# A nanobody against an MmcQ/YjbR family protein

How does a protein grip a surface that is greasy in one place and charged right beside it? That was the problem posed by this site on an MmcQ/YjbR family DNA-binding protein from an unclassified Pelagibacterium. Its helices and loops set methionine and leucine among many acidic side chains, so a binder had to cover hydrocarbon without stranding a charge away from water.

The target sequence: MTWEELVALALSFPGVVESTSYGTPAIKLGTKFLLRLREPDIIALQRPSMDERDMLLEVEADLFFITDHYRDYPYVLVRLDNLAPDHFRSLFETIWREKATKAQLAAYKSQ

The starting nanobody: DVQLVESGGGLVQPGGSLRLSCAASESIFSFYYMAWYRQGPGEQRELVAVITYRGRTKYADSVKGRFTISRDNAKNMVYLLMSNLRPEDTAVYYCNRFYFGPWGQGTQVTVSS

Predicted complex (target, then binder):
Amino acid sequence: MTWEELVALALSFPGVVESTSYGTPAIKLGTKFLLRLREPDIIALQRPSMDERDMLLEVEADLFFITDHYRDYPYVLVRLDNLAPDHFRSLFETIWREKATKAQLAAYKSQ
Amino acid sequence: DVQLVESGGGLVQPGGSLRLSCAASESIFSFYYMAWYRQGPGEQRELVAVITYRGRTKYADSVKGRFTISRDNAKNMVYLLMSNLRPEDTAVYYCNRFYFGPWGQGTQVTVSS
Repeated sequence: MTWEELVALALSFPGVVESTSYGTPAIKLGTKFLLRLREPDIIALQRPSMDERDMLLEVEADLFFITDHYRDYPYVLVRLDNLAPDHFRSLFETIWREKATKAQLAAYKSQ
Repeated sequence: DVQLVESGGGLVQPGGSLRLSCAASESIFSFYYMAWYRQGPGEQRELVAVITYRGRTKYADSVKGRFTISRDNAKNMVYLLMSNLRPEDTAVYYCNRFYFGPWGQGTQVTVSS
């Protein structure tokens, strides 16, 4: 998928906004960081826990990776060209639900 | 929200087999990571198996080689094939999206001689 497609999908979720982080494009839920465009074709995507992050690195190792910077943080790196839009939506919805307010969760039924 | 209904539990002898089923209410089921969990008497709920969006699987060490998680996206179904059952597999089994609550009623599996 492209960054533009990713942004369009992410902005369809209640409370999600475009922003910047570390001088690069980012997606946040209000002020809560969710993901950033780390390189033109690579995102850093927050996960709900270290356990889920480690599971992805174990069983989806050909898709997800990390650098030493992310060793102790619940993030995965993924190339956008390797990420299907529906797969991104699933991963994004999971972290969005973890951080969303009750009002935002209630608003998220129009799919 | 997705509604999930577990079925296929029952009483079985040690060494026996069962297939659990999980029916989903929505056709977008195929987009989620799906998992089976279990909770034995007086125990905490534990992850048994997970199947990813791309069909990759991970199992708890206690069930590895005996249990198989699978999905049928056309039917909105997830399955847990349990073989060589042991008394310690006795629990209520739940299916859910991975890292999602709340929980359904589950299906009881009892392994007893």

Numbering runs sequentially along each chain, with no antibody scheme. Every structure here was a computer model, and every effect on binding was predicted from those models rather than measured. Each variant made one swap in the working design, meaning the best nanobody up to that point, and was compared with it.

## The methionine patch and the rim

We began in the binder's CDR2 with V50D, where the valine had rested against the target's M55. The variant was predicted to bind far worse. It could not be placed on the target with confidence, so its contacts were unknown. Most likely, a carboxylate paid dearly for giving up water beside a nonpolar side chain.

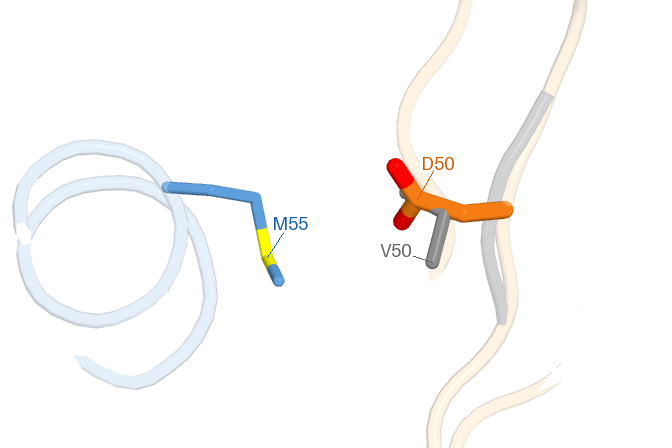
V50D laid onto the earlier design's pose beside target M55, with the old side chain gray, the new one orange and target residues blue, as in all the close-ups. Throughout, dashed lines are the polar contacts of just the one model drawn; the text follows the consensus of the predictions, so the two can differ.

V50I lengthened that same valine against target M55 by one carbon. The predicted effect was neutral, and valine stayed. Isoleucine still met M55, while binder K58 picked up target V59 and binder Y99 lost a hydrogen bond to target S49. Either branched hydrocarbon apparently served here.

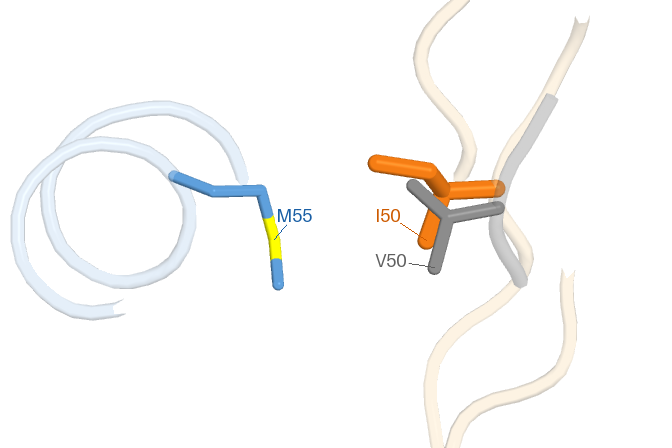
V50I with target M55.

Over in CDR3, Y99F removed the hydroxyl from a tyrosine that lay against target P48, S49 and E52 and hydrogen-bonded to S49. The calculation was indifferent, and the swap was not kept. Phenylalanine held on to P48 and S49 but gave up E52 and the hydrogen bond, which suggested that neither was worth much in this design.

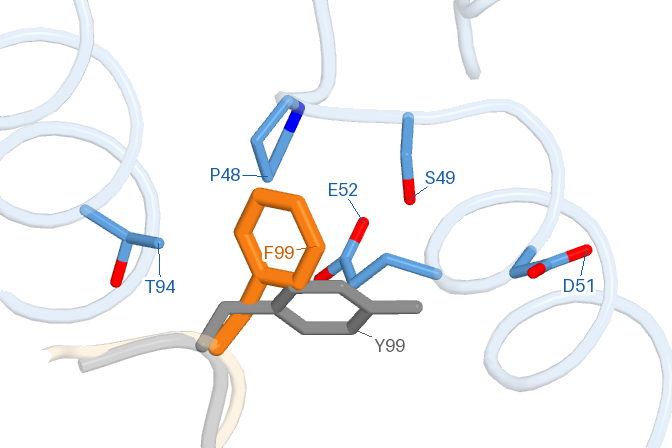
Y99F with target P48, S49, D51, E52 and T94.

## CDR1 and the helix opposite

F31H replaced a CDR1 phenylalanine whose ring leaned on target D86 and whose backbone hydrogen-bonded to target S90. Predicted binding stayed about level, so phenylalanine remained. Histidine preserved both interactions and added a hydrogen bond to D86. Perhaps that bond merely replaced one that water had supplied.

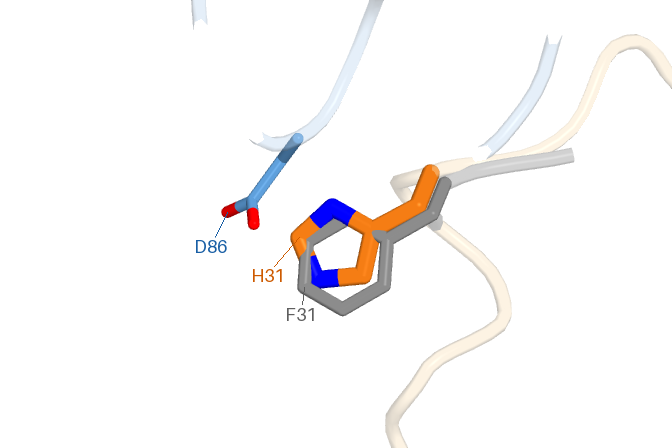
F31H with target D86.

F31G took the same ring off target D86 and left no side chain at all. This variant was predicted to bind better and became the working design. The backbone bond to target S90 survived, and the neighbors gained: binder Y32 now lay against S90, while binder Y33 packed against target H87 and hydrogen-bonded to target E60. Less bulk, or glycine's greater backbone freedom, may have let the loop settle closer.

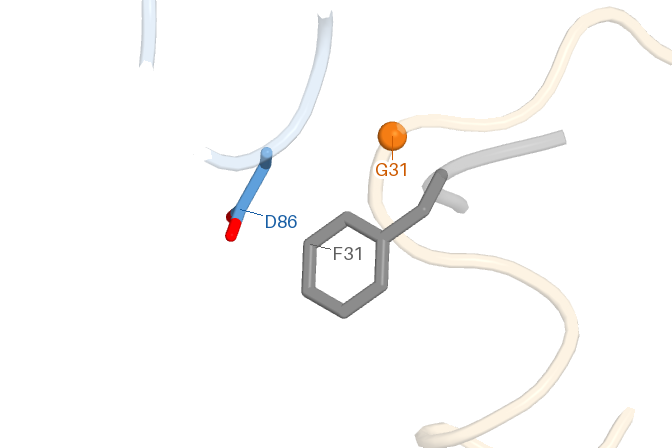
F31G with target D86.

## The acidic loop and the flanking tyrosines

In CDR2, R54L exchanged an arginine that formed salt bridges with target E60 and D62 and touched target L63. The predicted effect was negative, and arginine stayed. Leucine made only a packing contact with E60. It had a hydrocarbon surface to offer, but this acidic loop evidently preferred a long side chain ending in a positive charge.

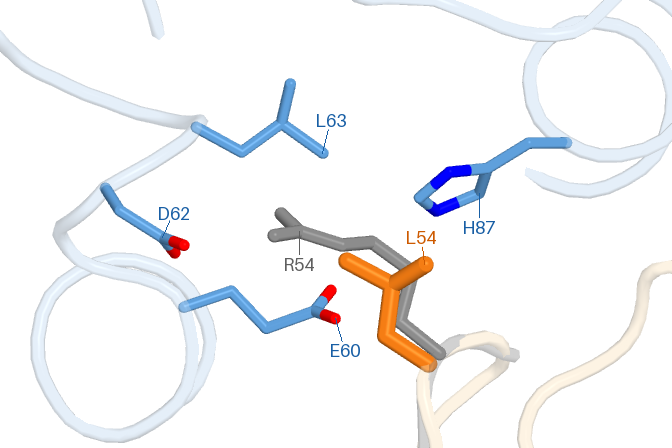
R54L with target E60, D62, L63 and H87.

Y99F came up again, now with glycine at binder position 31 and the tyrosine touching target P48, S49 and E52 without a hydrogen bond. The calculation disfavored it, and it was dropped. Phenylalanine reached only E52. The lost packing may have been the cost, although the contacts did not explain why the ring sat differently in this background.

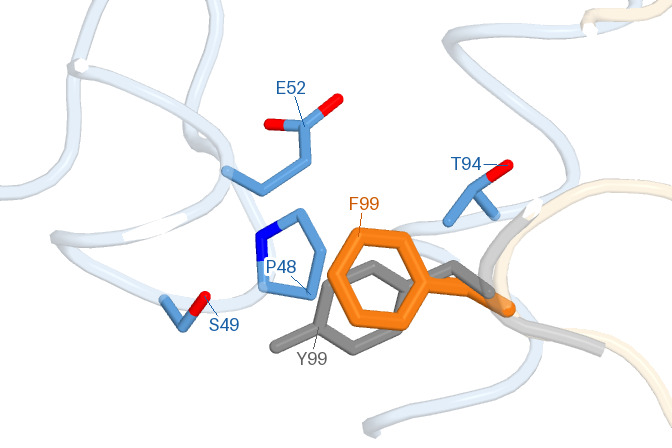
Y99F with target P48, S49, E52 and T94.

Back in CDR1, Y32L replaced a tyrosine that rested on target S90 and hydrogen-bonded to target E93. The variant was predicted to bind worse and was set aside. Leucine only grazed S90, and two other contacts disappeared, binder Y33 with target H87 and binder F100 with target T94. Being shorter and lacking a hydroxyl, leucine presumably could not brace the loop against this helix.

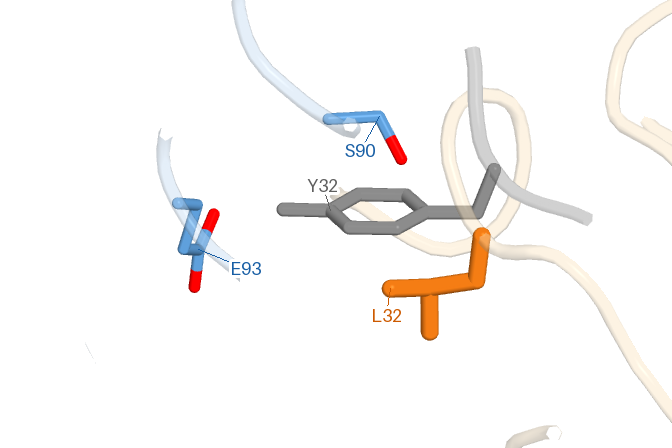
Y32L with target S90 and E93.

## The edge of CDR2

T57M lengthened a binder threonine that only brushed target V59. The predicted effect was negligible, and threonine was retained. Methionine came no closer to a real contact, though its surroundings shuffled. Binder R54 gained target H87, binder K58 traded packing against target E58 and V59 for M55, and binder Y33 lost its hydrogen bond to target E60. Those changes may simply have canceled.

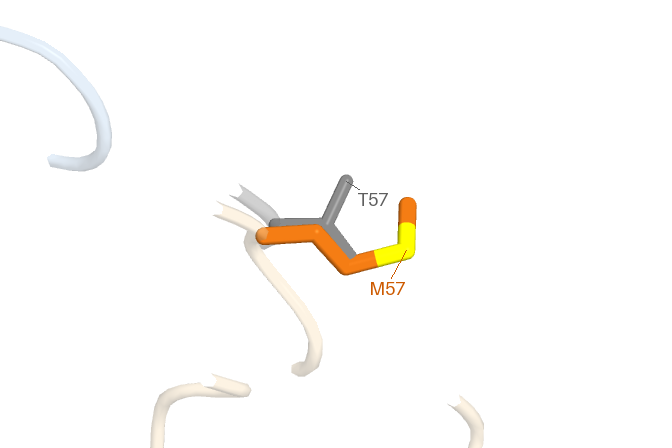
T57M, with no target residue near enough to draw.

T57V turned the hydroxyl of that threonine, still at the fringe of target V59, into a methyl group. The calculation had no real preference, so again nothing was carried forward. Valine also just skimmed V59, while binder Y33 lost its bond to target E60 and binder K58 slipped off V59. Position 57 seemed too peripheral for its chemistry to count.

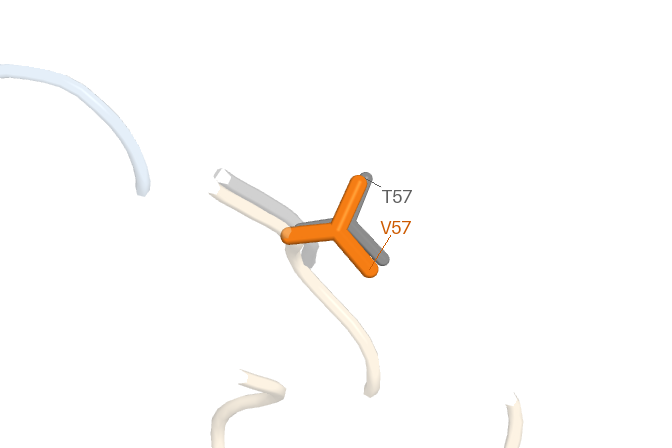
T57V, with no target residue within drawing range.

## The center of the site and its borders

Y33W enlarged a CDR1 tyrosine that packed against target M55, L56 and H87 and hydrogen-bonded to target E60 and H87. The calculation favored the swap, and it joined the working design. Tryptophan spread across M55, L56, V59 and E60, keeping a hydrogen bond to H87 but none to E60. Nearby, binder K58 gained target M55 and binder R56 left V59. The indole probably suited this spot because it covered more nonpolar surface while still offering a polar NH.

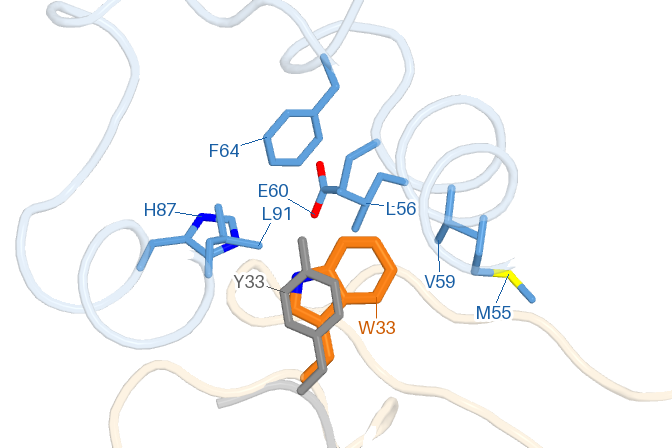
Y33W with target M55, L56, V59, E60, F64, H87 and L91.

S30R altered a CDR1 serine that hardly reached target D86. The predicted effect was positive, and arginine was carried forward. It lay against D86 and formed a salt bridge with it. Length and charge together seemed to turn a near miss into a useful pairing, with no other contact changing.

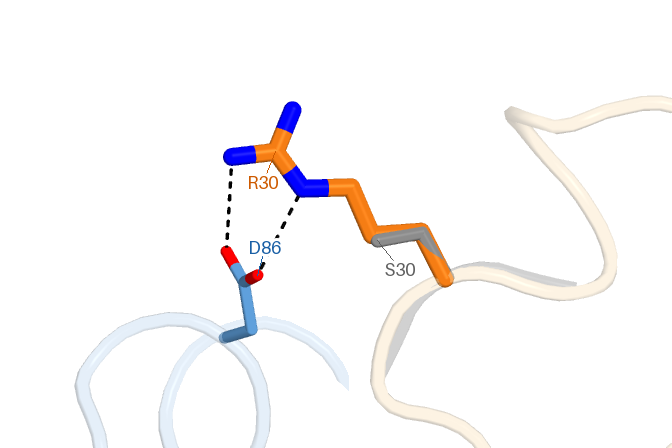
S30R with target D86.

In this background, Y99F changed a tyrosine that sat against target P48, E52 and T94. The variant was predicted to bind about equally well, and tyrosine stayed. Phenylalanine kept all those contacts. Across the backgrounds, the ring's placement appeared to matter more than the hydroxyl, yet removing the hydroxyl had never brought a predicted gain.

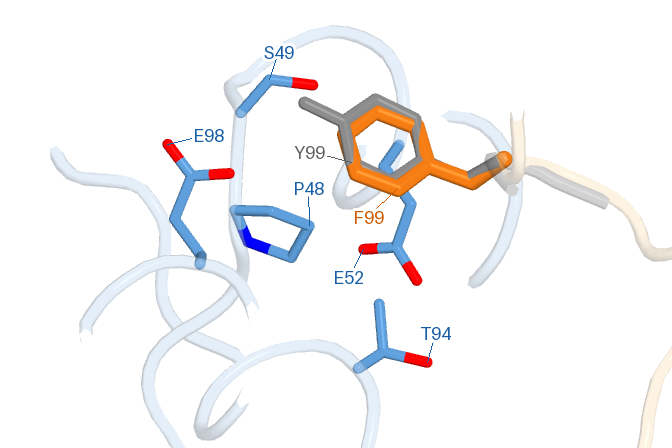
Y99F with target P48, S49, E52, T94 and E98.

Y53G stripped away a CDR2 ring that covered target A84, D86 and H87. Here the predicted effect was strongly negative, and the swap was discarded. Glycine made no lasting contact, binder R56 came off target E60, and a new salt bridge from binder R97 to target E93 did not compensate. Unlike the ring at binder position 31, this one apparently supplied packing that its neighbors could not replace.

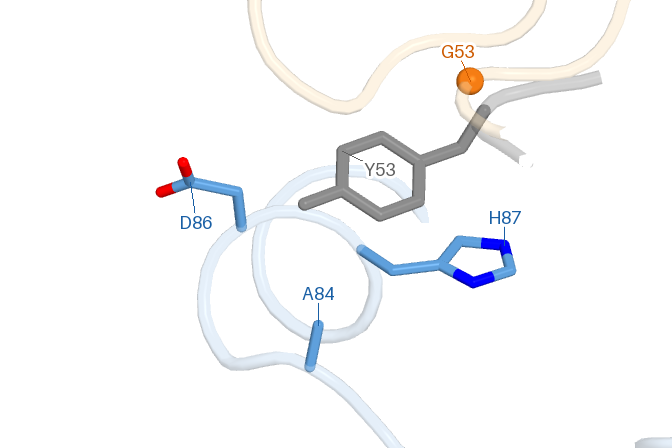
Y53G with target A84, D86 and H87.

W33M put a flexible chain in place of the indole that spanned target M55, L56, V59 and E60 and hydrogen-bonded to target H87. It was disfavored by the calculation, and tryptophan remained. Methionine touched only M55 and L56. Greasiness alone was seemingly not enough, since both tyrosine and tryptophan had also offered a broad face and a hydrogen bond.

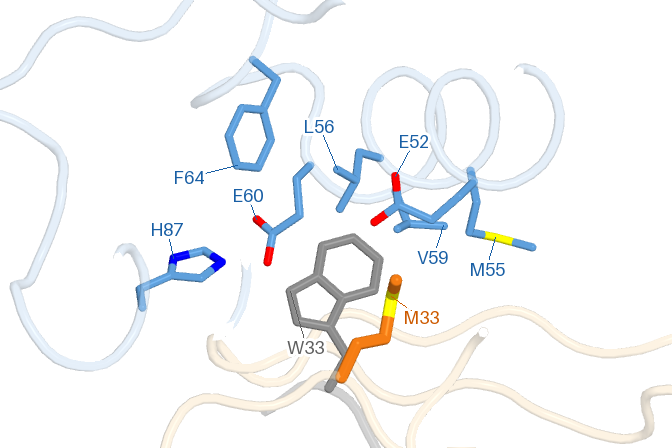
W33M with target E52, M55, L56, V59, E60, F64 and H87.

## Polar contacts in CDR1 and CDR2

Y32L returned, now alongside binder R30 and W33, with the tyrosine still on target S90 and bonded to target E93. This time the variant was predicted to bind far worse, and it was rejected. The modeling produced no reliable arrangement of the complex, leaving no contacts to interpret. The result fitted the idea that this tyrosine helped to position CDR1.

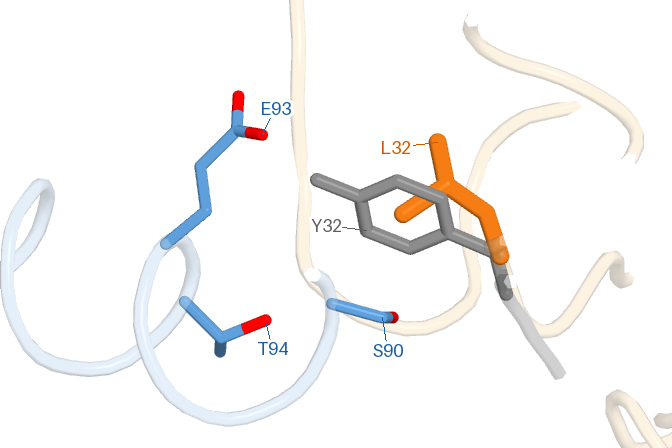
Y32L with target S90, E93 and T94.

T52S trimmed a methyl group from a CDR2 threonine that touched target V59 and E60 and hydrogen-bonded to E60. The variant was predicted to bind better and took over as the working design. Serine kept both the packing and the hydrogen bond with E60, and let go of V59. With nothing new gained, the contacts did not explain the result, though a smaller side chain might have eased crowding.

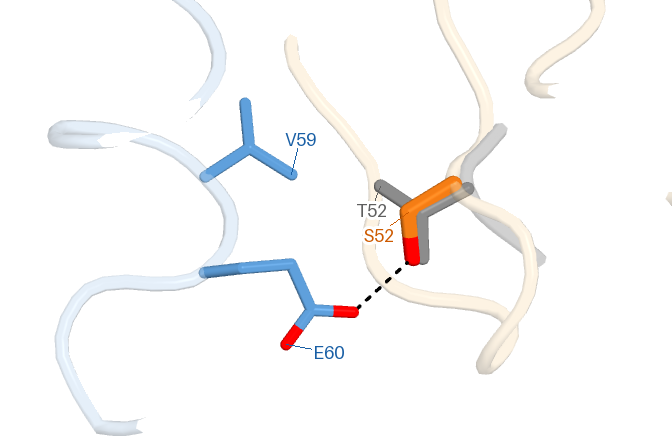
T52S with target V59 and E60.

With serine at binder position 52, Y32L once more replaced the tyrosine that met target S90 and E93. The calculation strongly disfavored it, and tyrosine was kept. Leucine now lay against target L56 and L91 in a shifted pose. Binder R30 lost its packing and salt bridge with target D86, the backbone bond to S90 passed from binder G31 to R30, and binder R54 gained target H87. Leucine had found nonpolar partners, but apparently at the price of pulling CDR1 out of register.

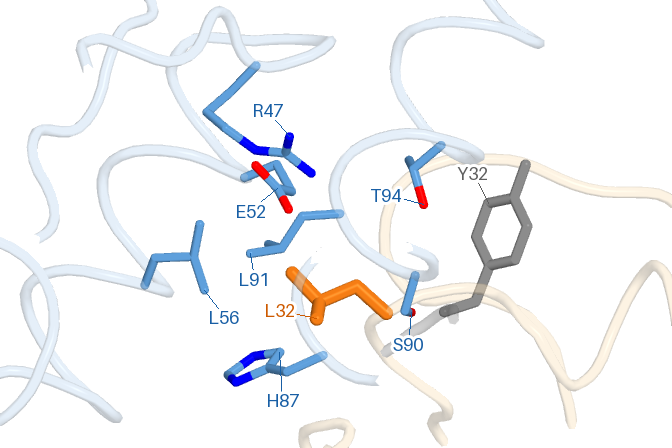
Y32L with the old binder laid onto the new pose, among target R47, E52, L56, H87, S90, L91 and T94.

## What the target asked of a binder

The best design overall carried S30R+F31G+Y33W+T52S. It was predicted to bind far better than the starting nanobody, and its interface was modeled with confidence.

Its sequence: DVQLVESGGGLVQPGGSLRLSCAASESIFRGYWMAWYRQGPGEQRELVAVISYRGRTKYADSVKGRFTISRDNAKNMVYLLMSNLRPEDTAVYYCNRFYFGPWGQGTQVTVSS

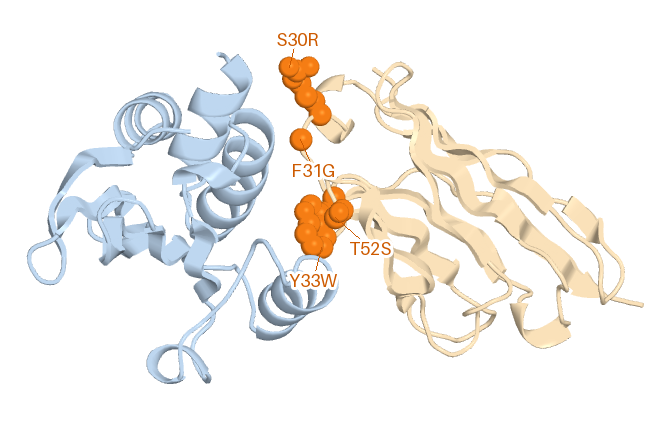
The whole final complex, with the target pale blue, the binder pale orange and the side chains that differ from the start as orange spheres.

At the center, the predictions favored a broad aromatic at binder position 33, best of all tryptophan, covering target M55, L56 and V59 and hydrogen-bonding to H87. They also favored keeping binder Y32 against target S90 and E93, and binder Y53 over target A84, D86 and H87. Binder position 50 accepted valine or isoleucine.

Around that center, the calculation preferred positive charge facing the acids: binder R30 for target D86, and binder R54 for target E60 and D62. Binder R56 and K58 formed further salt bridges, and F98 and F100 added packing, but none of these was tested by a swap. Small residues were preferred at two binder positions, glycine at 31 and serine at 52, the serine keeping a hydroxyl for target E60. Position 57 was tolerant, and tyrosine was the safer ring at 99.

The things to avoid, by these predictions, were an acid at binder position 50 beside target M55, leucine in place of the charge at 54, and any retreat from the rings at 32, 33 and 53 to the smaller side chains tried there.